# Designing a minibinder against a Streptomyces anti-sigma regulatory factor

The target is an anti-sigma regulatory factor, a Ser/Thr protein kinase from Streptomyces misionensis. The sequence used here may be one domain of the protein.

Target sequence: MESAAVIAPVLREIPMDLPADPSAARLARIQARTVLTRLGWPGDQHLAIDILHALVDNAIEHGLTQEADGQCITACLSVTEAHELLIDVRDPAPSFPQFEEAKAGQLGRGLWDVVRQGAELTWFVTPNFTGKTVRAIVRAERERVGL

Starting minibinder, 76 residues: MSEKYRRLARIFFDQAAGDGKIEGASAEDLLRLFERWIESGQGIRDPRARRLALRAFRRDRKAFEEYFEELLRERR

A model of the two together, with the target as the first chain:
Amino acid sequence: MESAAVIAPVLREIPMDLPADPSAARLARIQARTVLTRLGWPGDQHLAIDILHALVDNAIEHGLTQEADGQCITACLSVTEAHELLIDVRDPAPSFPQFEEAKAGQLGRGLWDVVRQGAELTWFVTPNFTGKTVRAIVRAERERVGL
Amino acid sequence: MSEKYRRLARIFFDQAAGDGKIEGASAEDLLRLFERWIESGQGIRDPRARRLALRAFRRDRKAFEEYFEELLRERR
């Protein structure tokens, strides 16, 4: 059984460390414009930033544990060889019960908006199994590239 | 069974419980679901990490069964 998304190799990635508090999404938004420019992302930057904001809000609202010391949220923006933007947000809560319900809007609209805007959404555990990454995959319009 | 794979099994169990998949399940049912969960890449994205986890699971299957029995008892 394979996941629904097959990701091409990552060409470039730029991480952002964020505080584990309500300011995280604002700080991510401030940094994201520069990061997207450095990545050379040809797609809609406002869309990418709004999606990042939603994923960071999700991590703050649902991804923190009671082990408060030293917690952080890490965002990472990556571009792949297939011209995909990967928007990754890592948090210390290693599972996501009801992920499909959240995507369907049954647990609020944050992740529903991400899917409605056309991003593919998935999640997976971190390598040491102490947290998770929630990933949005965004594709730029490619039809003009045929030149 | 190493501590990191015990954590992985607990993650799967908590996920399955939150998704309503453990009601009426035996430990053997959970073993089959856990193996499929690892194989699918739903929890572990990295192919090498996935292969290592599958190898560890298959080698120590009895230990995982005992752990799932323990987790099921805790919920009753």
């Amino acid at each position: 059984m394979e996941s629904a998304a097959v990701i091409a190799p990552v060409l470039r990635e730029i991480p952002m460390d964020l505080p584990a508090d309500p300011s995280a999404a604002r700080l991510a938004r401030i940094q994201a414009r520069t990061v997207l420019t450095r990545l050379g992302w040809p797609g809609d930057q406002h869309l990418a930033i709004d999606i990042l904001h939603a994923l960071v809000d999700n991590a703050i609202e649902h991804g923190l544990t009671q082990e408060a010391d030293g917690q952080c949220i890490t965002a990472c923006l990556s571009v792949t060889e297939a011209h995909e933007l990967l928007i990754d947000v890592r948090d210390p809560a290693p599972s996501f019960p009801q992920f499909e319900e959240a995507k369907a809007g049954q647990l609020g609209r944050g992740l529903w908006d991400v899917v409605r805007q056309g991003a593919e959404l998935t999640w997976f555990v971190t390598p040491n199994f102490t947290g998770k990454t929630v990933r949005a995959i965004v594709r730029a319009e490619r039809e003009r590239v045929g030149l | 069974m190493s501590e990191k794979y015990r954590r992985l099994a607990r993650i799967f169990f908590d996920q399955a419980a939150g998704d309503g998949k453990i009601e009426g399940a035996s430990a053997e049912d959970l073993l089959r679901l856990f193996e499929r969960w690892i194989e699918s890449g739903q929890g572990i994205r990295d192919p090498r990490a996935r292969r290592l986890a599958l190898r560890a699971f298959r080698r120590d299957r009895k230990a995982f069964e005992e752990y799932f029995e323990e987790l099921l008892r805790e919920r009753r």

The site on the target includes a strand carrying W123, F124 and V125, a loop from P94 to Q98, and another loop around F129. The binder meets it with its first helix and a loop around positions 43 to 45. All structures and binding outcomes here are computed rather than measured.

Each step makes one mutation in the running best, which at first is the starting design.

## Step 1: L8W

Q: Binder L8, in the first helix, rests against target F129. Does the prediction for binding stay unchanged with L8W?

A: No, predicted binding goes down. The variant has no reliable modelled placement, so its contacts are unknown. Tryptophan may be too bulky for the space beside F129, and the starting design stays.

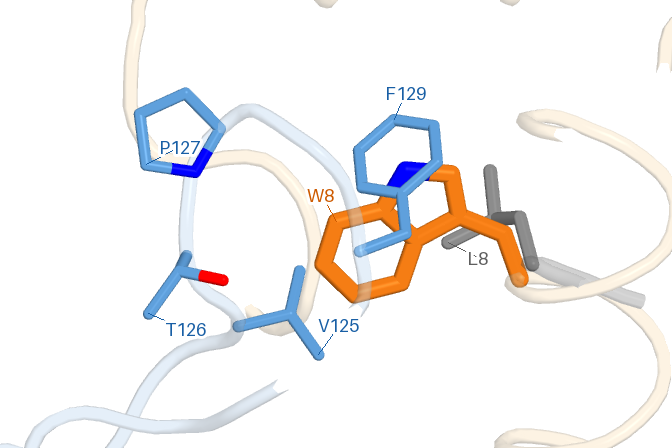
L8W laid onto the earlier design's pose, with the old side chain gray, the new one orange, and target V125, T126, P127 and F129 blue. In every panel, a dashed line is a polar contact in that particular model; a bond that most other predictions lack is treated as absent in the text.

## Step 2: L8E

Q: L8E puts an acid in place of the same leucine next to target F129. Is this variant predicted to be the better binder?

A: No, it is predicted worse, and leucine stays. Again the binder's position is uncertain. A plausible reason is the cost of taking a charged group out of water to lie against a nonpolar ring.

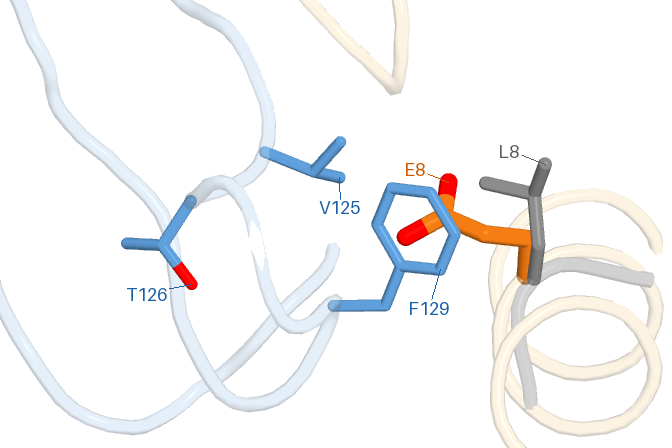
L8E laid onto the earlier design's pose, with target V125, T126 and F129.

## Step 3: I11S

Q: Binder I11, in the first helix, nestles among target P94, S95, V125 and F129. After I11S, is the binder expected to attach better?

A: No, it is expected to attach less well, and the mutation is dropped. No dependable bound arrangement emerges. Small, polar serine probably gives up nonpolar packing that the starting design needs.

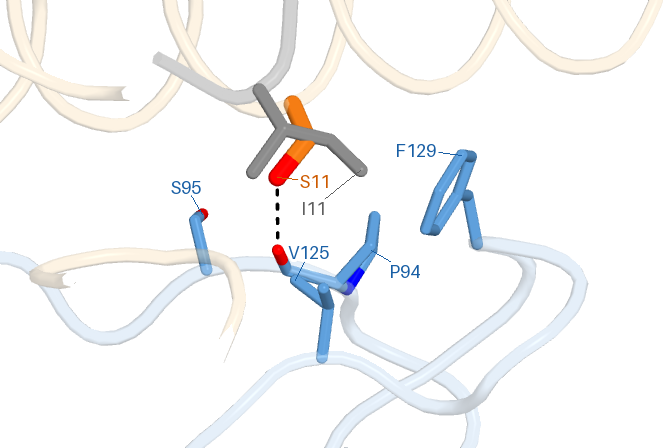
I11S with target P94, S95, V125 and F129.

## Step 4: G43R

Q: G43, in the binder's loop, shares a backbone-to-backbone hydrogen bond with target V125. Is G43R worth synthesizing if the goal is tighter binding?

A: Yes, likely so: predicted binding is far better. Arginine keeps that bond, forms a salt bridge with target E2, lies against target W123 and hydrogen-bonds to its backbone. A long side chain with a positive tip appears to suit this pairing of an aromatic ring and an acid.

Elsewhere, binder K4 gains contact with target N128, while binder Q15 loses its packing against target F96 and binder D19 its hydrogen bond to target Q98. G43R is carried forward in the running best.

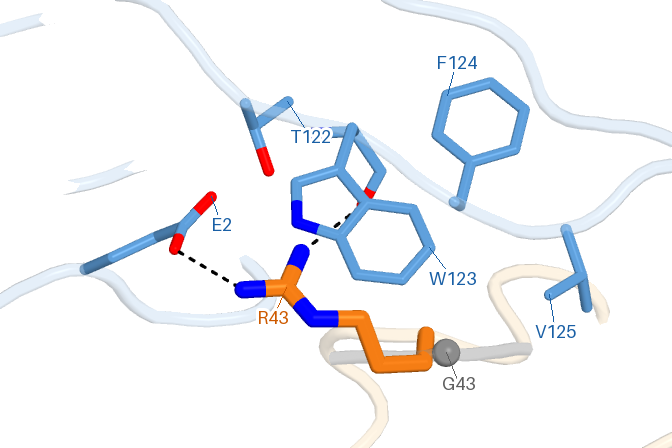
G43R with target E2, T122, W123, F124 and V125.

## Step 5: R43A

Q: Binder R43 now engages target E2, W123 and V125. Does R43A leave predicted binding unchanged?

A: No, it falls a long way. Alanine keeps only the backbone bond to V125. Binder Q15 and D19 recover their earlier contacts, but these apparently cannot make up for the missing arginine side chain. R43 stays.

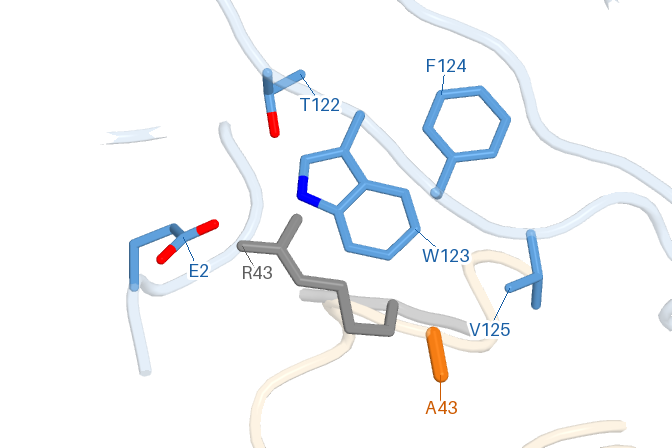
R43A with target E2, T122, W123, F124 and V125.

## Step 6: L8A

Q: L8A shortens the binder's helix leucine that leans on target F129. Is this variant predicted to bind better than the running best?

A: No, it is predicted comparable, and L8 is retained. Alanine still reaches F129, which suggests that a small nonpolar group is enough here. Tryptophan and glutamate were tried without R43, so their results are not strictly comparable with this one.

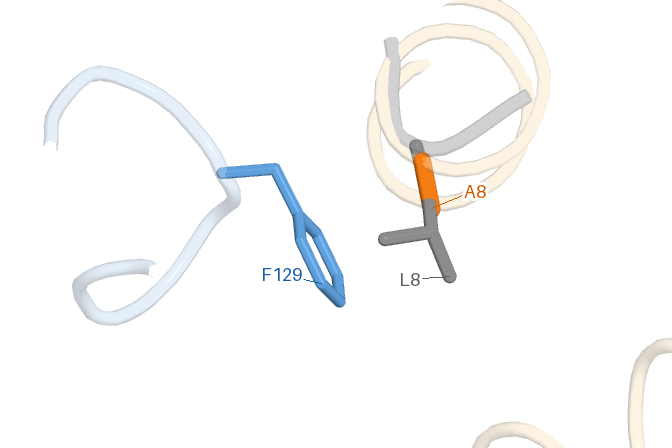
L8A with target F129.

## Step 7: I11T

Q: Binder I11 contacts target P94, S95, V125 and F129. Does the modelled binder attach better after I11T?

A: No, it is modelled to attach about as before, so the running best stands. Threonine packs against S95 alone. Binder Q15 regains packing with target F96, and binder K4 loses it with target N128. Threonine branches near the backbone as isoleucine does, which may preserve enough shape, though R43 could also cushion a loss that the serine variant had to bear without it.

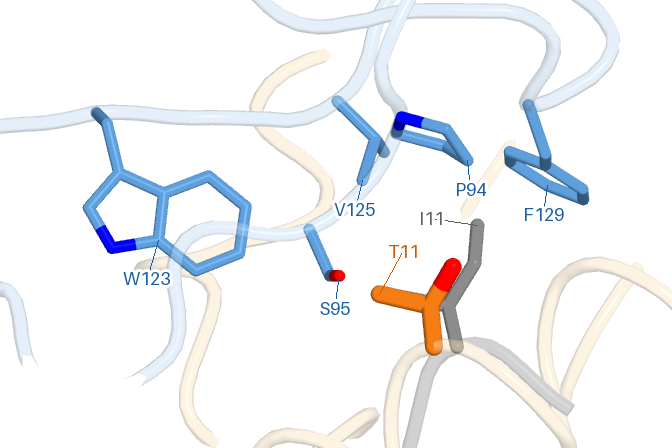
I11T with target P94, S95, W123, V125 and F129.

## Step 8: R45F

Q: R45, in the binder's loop, hydrogen-bonds to the backbone of target A5, lies against target F124 and sits near the like charge of target R135. Is R45F worth making for tighter binding?

A: No, it is predicted to bind worse. Phenylalanine touches target I7 and F124 and removes the charge pairing, but the bond to A5 disappears, and binder I44 loses contact with target F129. Those losses seem to outweigh any relief from repulsion, and R45 stays.

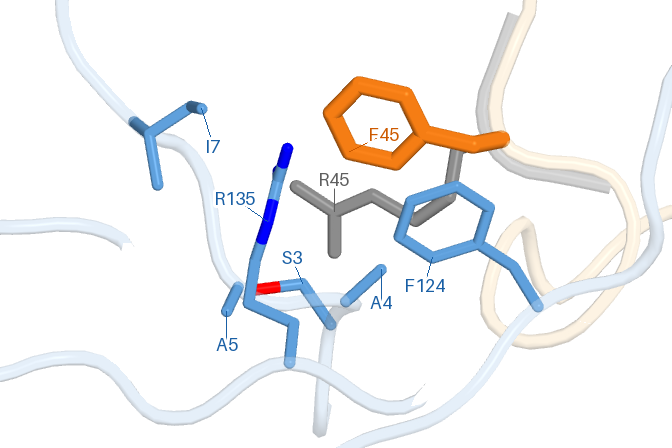
R45F with target A5, I7, F124 and R135.

## Step 9: R43N

Q: R43N puts a short, neutral amide where the binder's loop arginine meets target E2, W123 and V125. Is computed binding unchanged?

A: No, computed binding drops sharply, and the mutation is discarded. Only the backbone bond to V125 survives at this position, although binder Q15 again packs with target F96. Asparagine is polar, but probably lacks the reach and charge to engage W123 and E2.

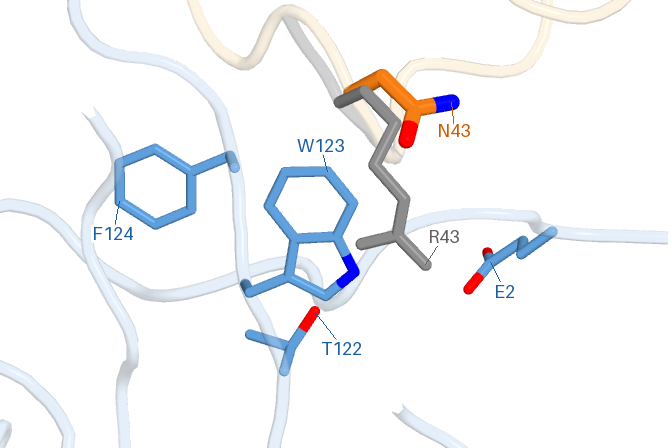
R43N with target E2, T122, W123 and F124.

## Step 10: Y5L

Q: Binder Y5, early in the first helix, sits against target F129. Is Y5L predicted to be the better binder?

A: No, it is predicted worse, so tyrosine stays. Leucine only grazes F129, while binder Q15 picks up packing with target F96. The broad aromatic ring likely covers F129 in a way the shorter leucine cannot.

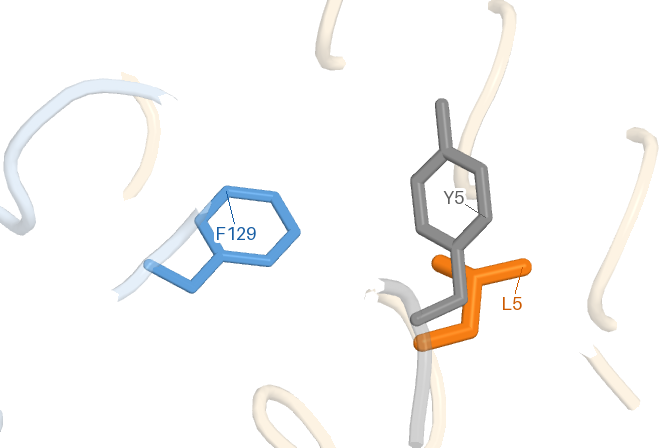
Y5L with target F129.

## Step 11: D14F

Q: Binder D14, in the first helix, makes only glancing contact with target P97. Should we expect better attachment after D14F?

A: No, predicted attachment is about as before, and D14 remains. Phenylalanine merely brushes target S95 and P97. This position seems too peripheral for a large nonpolar ring to find much to pack against.

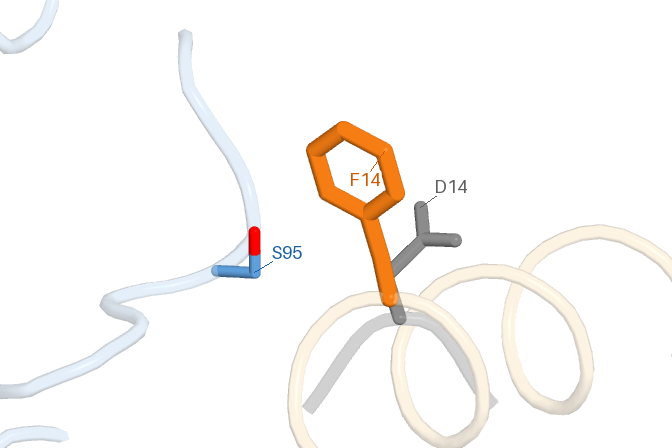
D14F with target S95.

## Step 12: Q15M

Q: Binder Q15, in the first helix, hydrogen-bonds to the backbone of target F96 and rests on target W123. Does Q15M merit synthesis as a tighter binder?

A: Probably not, since predicted binding looks unchanged. Methionine gives up the hydrogen bond and packs with target S95, F96, P97 and W123. Wider packing may roughly repay the lost polar bond. The running best keeps Q15.

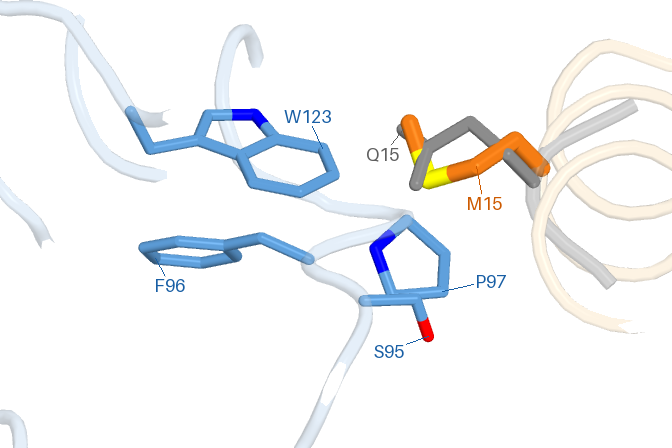
Q15M with target S95, F96, P97 and W123.

## Step 13: R7H

Q: Binder R7, in the first helix, hydrogen-bonds to the backbone of target N128 and contacts target T130. Does R7H leave modelled binding where it is?

A: No, modelled binding goes down, and R7 stays. Histidine loses both interactions and just skims target P94 and F129. Binder K4, I11 and I44 also lose packing with target N128, V125 and F129, respectively, though binder Q15 gains it with target F96. Arginine's reach may help seat the binder against the target's F129 loop.

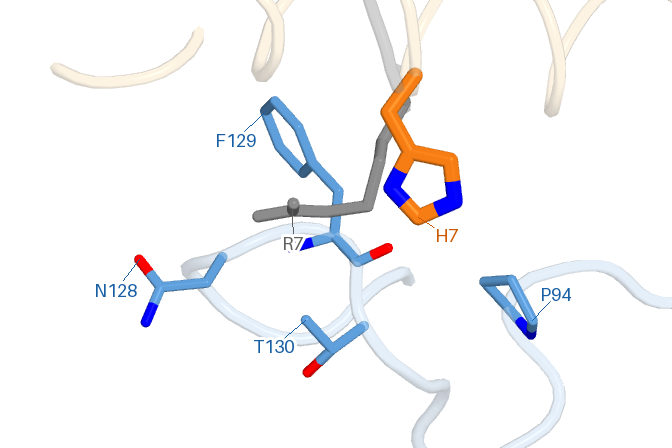
R7H with target P94, N128, F129 and T130.

## Step 14: I11V

Q: I11V trims one carbon from the binder isoleucine that touches target P94, S95, V125 and F129. Is this variant predicted to be the better binder?

A: Yes, it is predicted better, and I11V joins G43R in the running best. Valine keeps P94 and S95 but no longer reaches V125 or F129, and binder D19 comes near the like charge of target E101. These contacts do not explain the gain. Perhaps a compact, branched, nonpolar group fits more comfortably than longer isoleucine or polar threonine and serine.

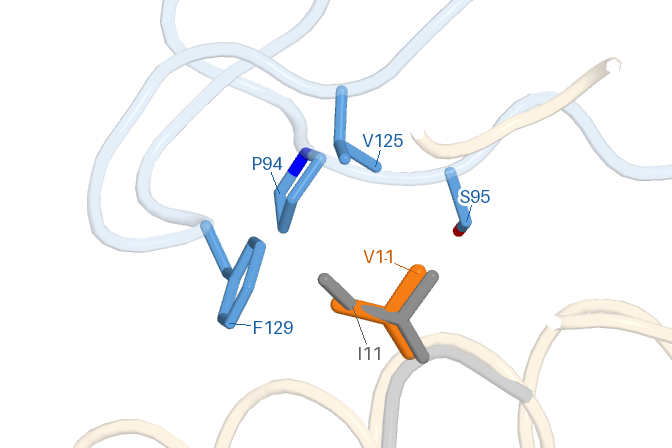
I11V with target P94, S95, V125 and F129.

## Step 15: K4L

Q: Binder K4, near the start of the first helix, lies along target N128 and F129. After K4L, is the binder expected to attach better?

A: No, it is expected to attach about as before, and K4 is kept. Leucine touches the same residues, while target F129 gains contact with binder R7 and loses it with binder I44. Lysine probably contributes through its hydrocarbon stem more than its charge.

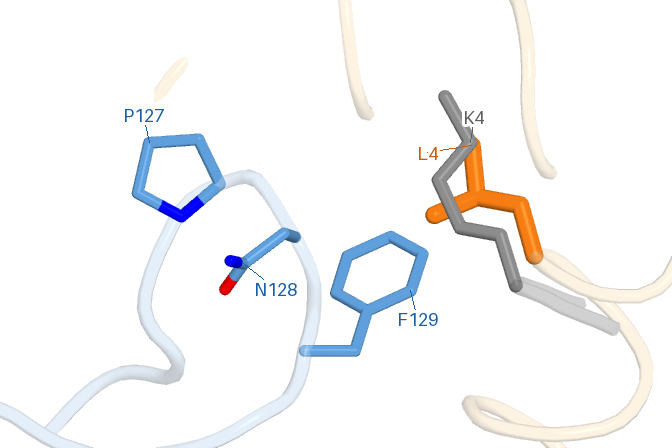
K4L with target P127, N128 and F129.

## Step 16: R43Y

Q: R43, in the binder's loop, pairs with target E2, packs and hydrogen-bonds with target W123, and shares a backbone bond with target V125. Is R43Y worth synthesizing for tighter binding?

A: No, it is predicted to bind far worse, and arginine stays. Tyrosine preserves the W123 packing and the V125 bond but loses the salt bridge and the hydrogen bond to W123. Binder Q42 also stops packing against E2. Covering the tryptophan thus seems insufficient without arginine's polar interactions.

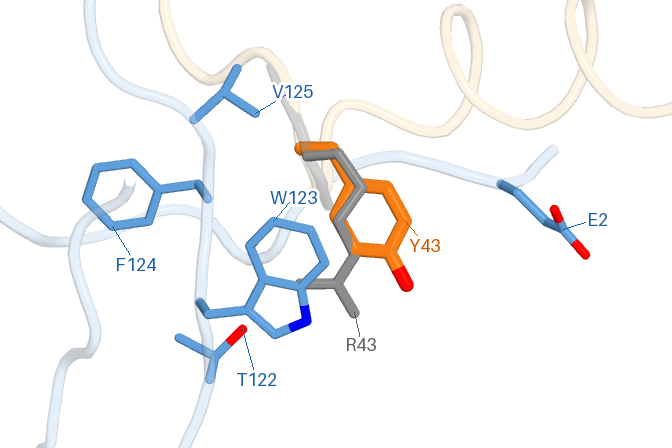
R43Y with target E2, T122, W123, F124 and V125.

## The final design: G43R+I11V

The best design overall is G43R+I11V. It is predicted to bind far better than the start, and its interface is modelled with confidence.

Final sequence: MSEKYRRLARVFFDQAAGDGKIEGASAEDLLRLFERWIESGQRIRDPRARRLALRAFRRDRKAFEEYFEELLRERR

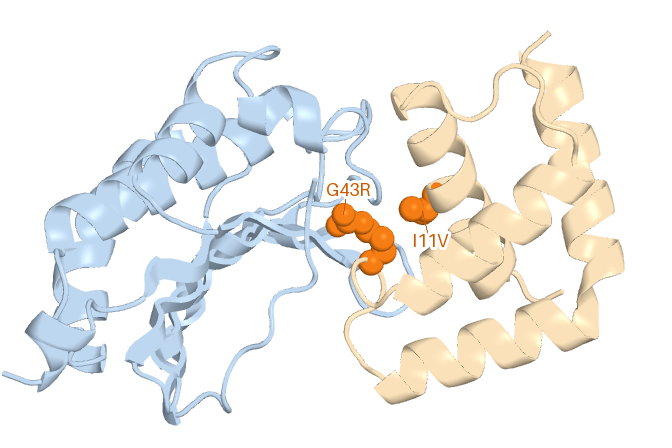
The whole final complex, with the target pale blue, the binder pale orange and the side chains of G43R+I11V as orange spheres.

## What this target wants from a binder

Above all, the predictions favor arginine at binder position 43, where it reaches target E2 and W123 while its backbone bonds to target V125. Glycine, alanine, asparagine and tyrosine all make that backbone bond, yet are predicted to bind far worse. Arginine is also favored over histidine at binder position 7 and over phenylalanine at 45, plausibly because it hydrogen-bonds to the target's backbone at both.

Along the binder's first helix, the predictions favor valine at 11 against target P94 and S95, with tyrosine at 5 and a modest nonpolar residue at 8 against target F129. Binder positions 4, 14 and 15 accept the nonpolar replacements tried, with no predicted gain.

The predictions argue against replacing those arginines or exchanging the ring at binder position 5 for leucine. At least in the starting design, they also disfavor tryptophan or glutamate at 8 and serine at 11.